Scientist: The target is a short-chain dehydrogenase/reductase from Pentapetalae.

Target sequence: MWWFERNDLSGFSASSTAEQVTEGIDGSGLTAIVTGASSGIGFETARVLALRGVHVVMAVRNIAAGNEVQGTIIKENPCAKVNAMELDLSSIASVRKFATEFNSSGLPLNILM

Starting minibinder sequence: MSEFELLAEEAGADMAIALMPNDNGGIDYRIIAFSKNNSPEQKELMKRIMKHYVEEYAADYPDLVEEIKKEIDEL

A model of the two together, with the target as the first chain:
Amino acid sequence: MWWFERNDLSGFSASSTAEQVTEGIDGSGLTAIVTGASSGIGFETARVLALRGVHVVMAVRNIAAGNEVQGTIIKENPCAKVNAMELDLSSIASVRKFATEFNSSGLPLNILM
Amino acid sequence: MSEFELLAEEAGADMAIALMPNDNGGIDYRIIAFSKNNSPEQKELMKRIMKHYVEEYAADYPDLVEEIKKEIDEL
């Protein structure tokens, strides 16, 4: 709590959150794939896109961590359209399997991050 | 980096951005845009989230951040 009240040196006053910069925009009908979505900026990106109505596929190496993050997002936003899929970007075989599975869904892909 | 580009192409992405550390202590990035019709509102959402992502990921490299944001604005 106390660190949230600082508005200058922690970066809050000089930076916007993903939530702030996307406020007022409706993402319904869009689909995103977010890599590295189980933590850090990837998690923030996935959470906020889902908040704006985007269908988010979280591409993660650790599917158990991805499922946990999905649960966290849905707990905060029960209307979120978010799921996890396994992806290893160091493996061409993993990329091809991921793309095949994603394409079978029939969803568009508007942004990949 | 080629695996990211393969994913973008095979999954049919309208826009894609990746940042990753390089071997020289800096950051490599790729921005890929395919010719597709998105509404102005959809493009604005995508651009805003991409710019924020770059600002947070590459915060230690402000000149690079500004260069990438300029490239995003041209999408």

Colleague: Every structure and effect here comes from computed predictions, not from measurement.

Scientist: The first design makes A11F and H52G. Binder Ala11, in helix 1, grazes target Ala99, Phe102, Asn103 and Leu109, while binder His52, in helix 2, rests against target Thr17, Ala18 and Val21. How does predicted affinity change?

Colleague: Predicted affinity falls sharply. The phenylalanine reaches target Ile33 and Phe98, but glycine gives up most of the histidine's packing and its hydrogen bond to target Ala18. Crowding at one site or a gap at the other could be responsible.

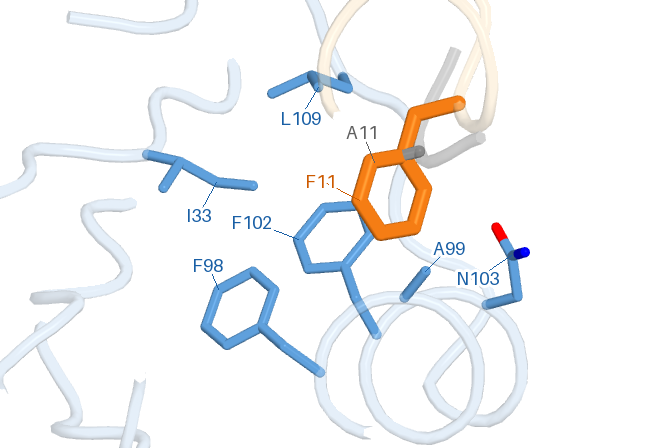
A11F is shown near target Phe98 and Phe102, with the old side chain gray, the new one orange and target residues blue. The close-ups each come from a single predicted structure, whose polar contacts are dashed; a bond that most other predictions lack is treated as absent in the text.

Scientist: Good or bad for binding: L6Q, E10D and E41W? In helix 1, binder Leu6 touches target Val95 and Arg96, and binder Glu10 forms a salt bridge with that arginine. Binder Glu41, in helix 2, meets target Ile25 and Asp26.

Colleague: Neither, by prediction, so the start remains the current lead. Aspartate keeps the salt bridge, glutamine touches target Ile92 and Val95, and tryptophan covers target Asp26, Gly27 and Leu30. These positions seem tolerant, though the effects could cancel.

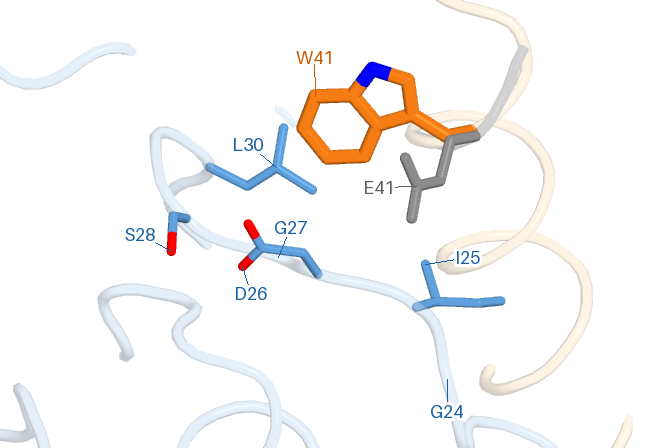
E41W is shown beside target Ile25, Asp26, Gly27 and Leu30.

Scientist: Does the binder attach better after L7I and R48Y? Its Leu7, in helix 1, sits against target Val95, Phe98 and Leu112. Its Arg48, in helix 2, touches target Ile25 and hydrogen-bonds to the backbone of target Val21.

Colleague: No, it is predicted to attach far less well. Isoleucine adds target Leu87, and tyrosine lies against target Val21, Thr22 and Ile25 without the hydrogen bond. That loss, or isoleucine's branching near the helix backbone, may outweigh the extra contact.

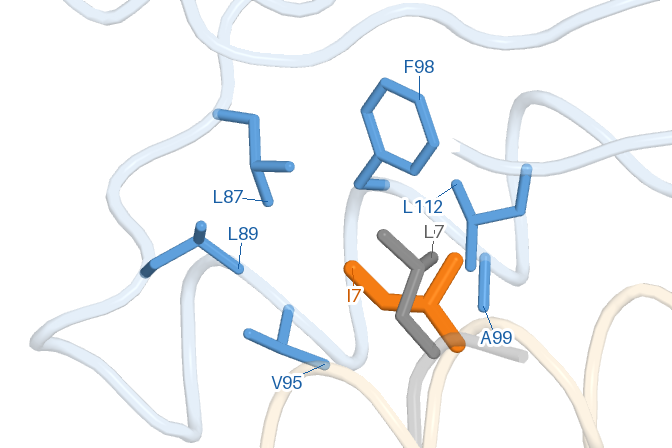
L7I is shown among target Leu87, Val95, Phe98 and Leu112.

Scientist: Evaluate F4L with I68V against the current lead. Binder Phe4, in helix 1, leans on target Leu112, while binder Ile68, in helix 3, has no stable target contact.

Colleague: It probably underperforms the lead in predicted binding. Leucine still meets target Leu112, and valine makes no lasting contact. The contacts do not explain the decline.

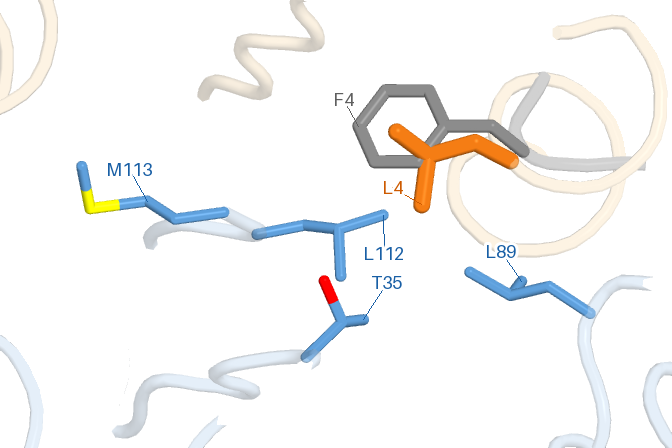
F4L is shown near target Leu89 and Leu112.

Scientist: What do I17L and H52N do to predicted affinity? Binder Ile17, in strand 1, pairs its backbone with target Leu112 and touches target Met113. Binder His52 contacts target Thr17, Ala18 and Val21.

Colleague: Predicted affinity rises, and this becomes the current lead. Leucine keeps the backbone pairing but leaves target Met113, which binder Met50 now contacts. Asparagine retains target Thr17 and Ala18. Repacking around the strand may help, but neither swap is tested alone.

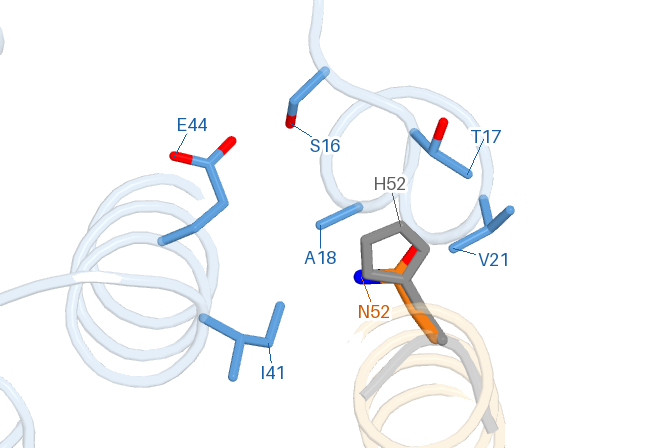
H52N is shown beside target Thr17, Ala18 and Val21.

Scientist: Are A18G, F34D and N38M good or bad for binding? Binder Ala18, in strand 1, and Phe34, in a loop, lack stable target contacts. Binder Asn38, also in a loop, hydrogen-bonds to target Asn110.

Colleague: Good, by prediction, and all three carry forward. Methionine lies against target Leu30 and Asn110, while the other two still make no lasting contact. Added nonpolar packing is a plausible reason, although effects within the binder could also matter.

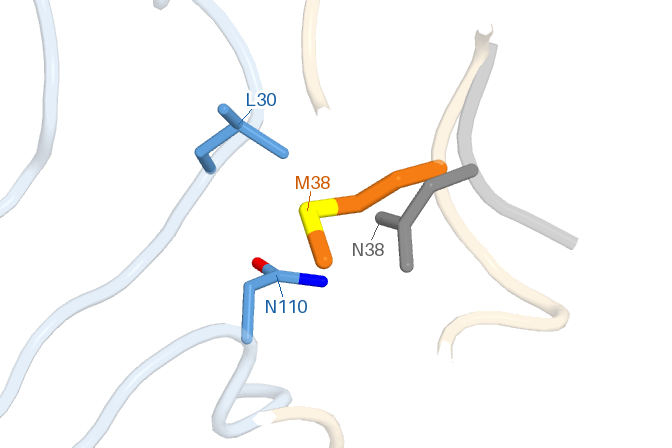
N38M is shown with target Leu30 and Asn110.

Scientist: Does it attach better with E10N and E56S? In the current lead, binder Glu10 bonds through its backbone to target Asn103, and binder Glu56, in helix 2, touches target Ile41.

Colleague: No, modelled attachment is much weaker. Both contacts survive, so they explain little. Removing two negative charges, one near target Arg96, might be the cost.

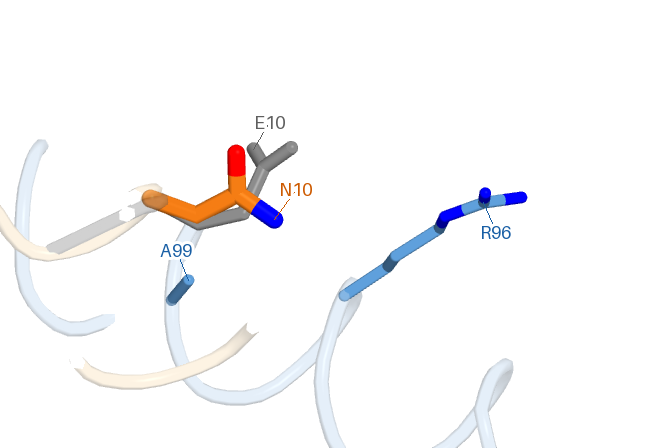
E10N is shown near target Arg96 and Ala99.

Scientist: Describe the change in predicted affinity from E41R and M46T, both in helix 2. Binder Glu41 touches target Ile25, and binder Met46 touches target Ile111.

Colleague: Predicted affinity rises, making this the current lead. Both replacements keep those partners. Binder Glu44 gains contact with target Ile25, while binder Met50 loses target Ile111. The helix may settle more favorably, but the contacts give no clear cause.

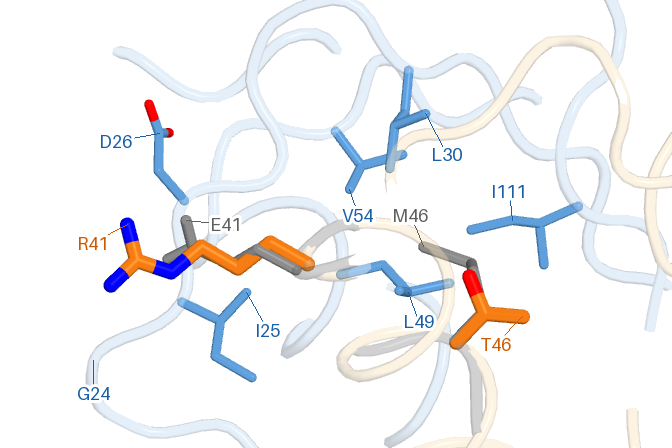
E41R and M46T are shown with target Ile25 and Ile111.

Scientist: Good or bad: L7F with Q42E? Binder Leu7 nestles among target Val95, Phe98 and Leu112, and binder Gln42, in helix 2, meets target Leu30.

Colleague: Very bad for predicted binding. The ring additionally reaches target Ile33 and Leu87, and glutamate keeps target Leu30. However, binder Glu3 loses target Leu89 and Val95, suggesting that a differently shaped side chain at position 7 disturbs how helix 1 sits.

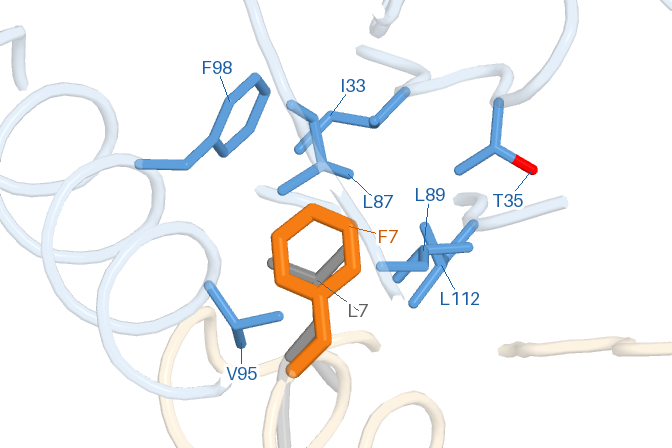
L7F is shown among target Ile33, Leu87, Val95 and Phe98.

Scientist: Is attachment better after D14P and M50F? Binder Asp14, in a loop, hydrogen-bonds to target Asn110 and pairs backbones with target Leu109. Binder Met50, in helix 2, touches target Met113.

Colleague: No, it is expected to be far weaker. Phenylalanine adds target Ile111, but proline loses both hydrogen bonds. Proline has no backbone amide hydrogen or polar side chain, so it probably suits this site poorly.

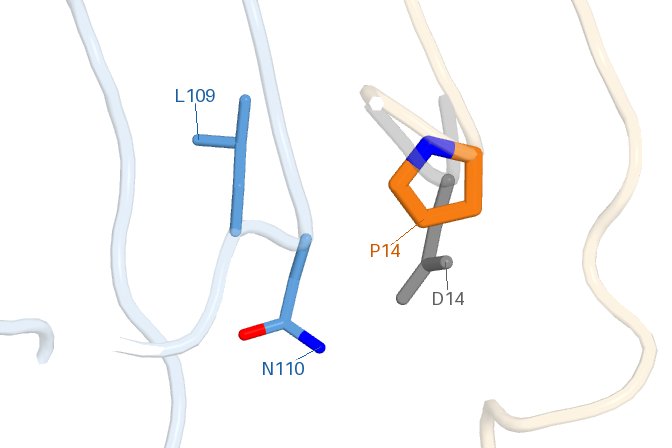
D14P is shown beside target Leu109 and Asn110.

Scientist: How do D14K and I49M compare with the current lead? Binder Asp14 has those same bonds, and binder Ile49, in helix 2, fits against target Ala18, Thr22, Val48 and Leu49.

Colleague: The design probably underperforms it, by prediction. Lysine keeps the backbone pairing but loses the hydrogen bond to target Asn110, while methionine adds target Thr45. The missing bond or methionine's greater flexibility could account for it.

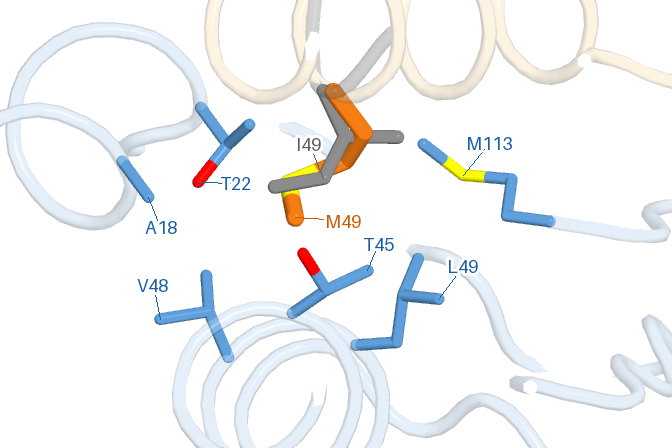
I49M is shown among target Thr22, Thr45, Val48 and Leu49.

Scientist: How does predicted affinity respond to A11N, R48Y and Y57H? Binder Ala11 lightly brushes the patch around target Phe102, binder Arg48 bonds to target Val21, and binder Tyr57, in helix 2, rests on target Ile41.

Colleague: Predicted affinity falls steeply. Asparagine gains hydrogen bonds to target Ala99 and Asn103, but tyrosine loses the arginine's bond and histidine scarcely reaches target Ile41. Those losses may contribute, as may squeezing a larger residue into position 11.

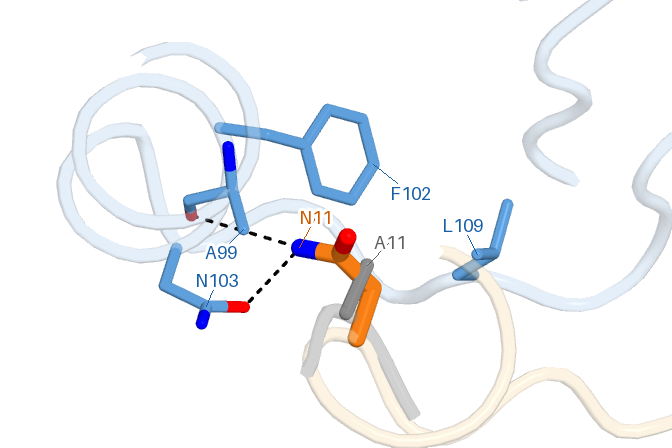
A11N is shown near target Ala99, Phe102, Asn103 and Leu109.

Scientist: Are A11T, L17I and Q42R good or bad? Binder Ala11 skims that same patch, binder Leu17 pairs with target Leu112, and binder Gln42 touches target Leu30.

Colleague: Bad for predicted binding, by a wide margin. Threonine presses on target Ala99, Phe102 and Leu109, isoleucine regains target Met113, and arginine bonds to the backbone of target Ser28. These gains do not explain the drop, though it again fits a preference for a small residue at position 11.

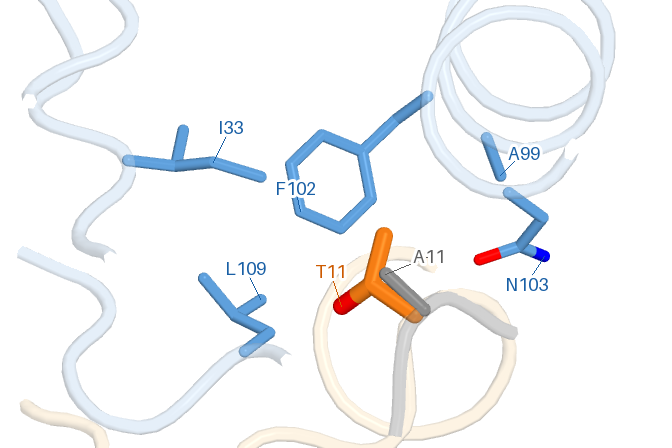
A11T is shown near target Ala99, Phe102 and Leu109.

Scientist: Does the binder attach better with L7I and M15K? Its Leu7 contacts target Val95, Phe98 and Leu112, and its Met15, in strand 1, pairs backbones with target Asn110 and Leu112.

Colleague: No, computed attachment is much poorer. Isoleucine trades target Phe98 for Leu87, while lysine preserves the pairing. The altered shape at position 7, or a new charge beside a largely nonpolar strand, may be to blame.

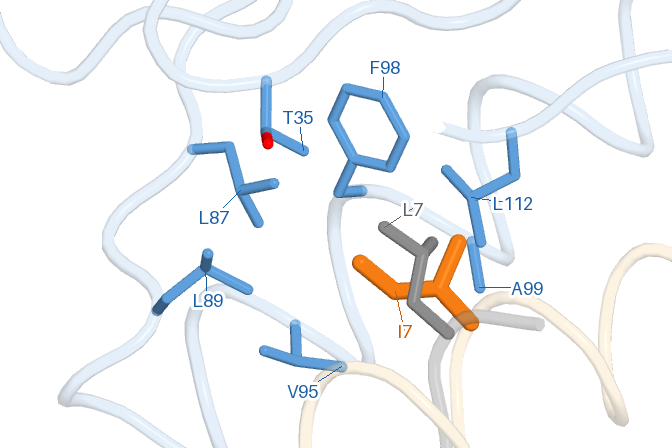
L7I is shown with target Leu87, Val95, Phe98 and Leu112.

Scientist: Weigh E3L, A8I and A16P against the current lead. In helix 1, binder Glu3 touches target Leu89, Ile92 and Val95, and binder Ala8 grazes target Leu112. Binder Ala16, in strand 1, sits against that leucine too.

Colleague: The prediction puts it far behind. Leucine adds target Ser90 and Ser91, and isoleucine meets target Leu112. But proline loses its contact, and binder Met15 loses its backbone bond to target Leu112, so disrupted strand pairing is a likely cause.

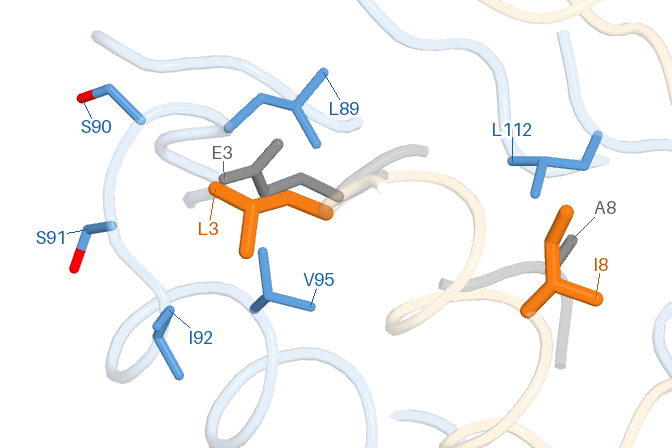
E3L and A8I are shown with target Leu89, Ile92, Val95 and Leu112.

Scientist: What happens to predicted affinity with F4L, L17I and M50A? Binder Phe4 touches target Leu112, binder Leu17 pairs with its backbone, and binder Met50 lies against target Met113.

Colleague: Predicted affinity falls a long way. Both contacts with target Leu112 persist, but alanine hardly reaches target Met113, and binder Met38 loses target Asn110. Reduced nonpolar bulk is a plausible reason, though no swap is isolated.

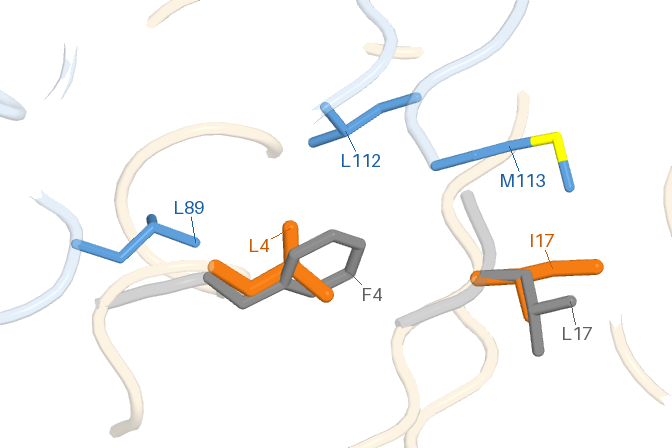
F4L and L17I are shown near target Leu89, Leu112 and Met113.

Scientist: Which design is best overall?

Colleague: The one carrying I17L, A18G, F34D, N38M, E41R, M46T and H52N. It is predicted to bind far better than the start, with a confidently modelled interface.

Final sequence: MSEFELLAEEAGADMALGLMPNDNGGIDYRIIADSKNMSPRQKELTKRIMKNYVEEYAADYPDLVEEIKKEIDEL

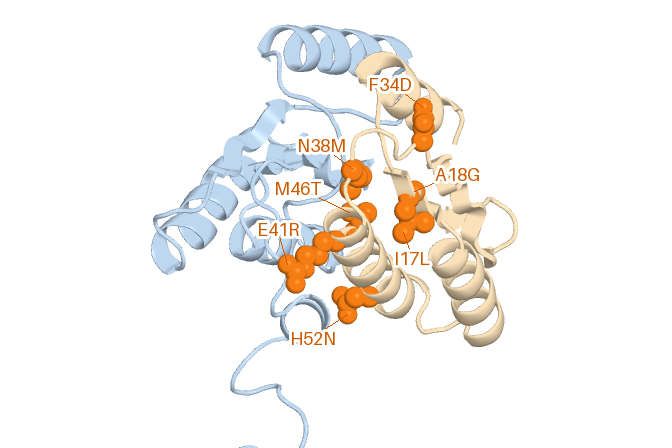
The final complex shows the target in pale blue and the binder in pale orange, with side chains that differ from the start as orange spheres.

Scientist: What does this target want from a binder?

Colleague: The predictions favor backbone pairing between binder residues 14 to 17 and target Leu109, Asn110 and Leu112, with aspartate at 14 and leucine at 17. In binder helix 1, they favor aromatic Phe4 and nonpolar Leu7 against target Leu112, a small Ala11, and an acid at position 10 near target Arg96.

In binder helix 2, they favor nonpolar Leu45 and Ile49 around target Thr22, Met50 on target Met113, and Tyr53 and Tyr57 on target Ile41, with Arg48 bonding to the backbone of target Val21.

Because the swaps come in groups, each preference is an inference. Still, the predictions argue against proline in the pairing segment, enlarging position 11, reshaping position 7 or 50, and tyrosine at 48, even when the swap adds contacts.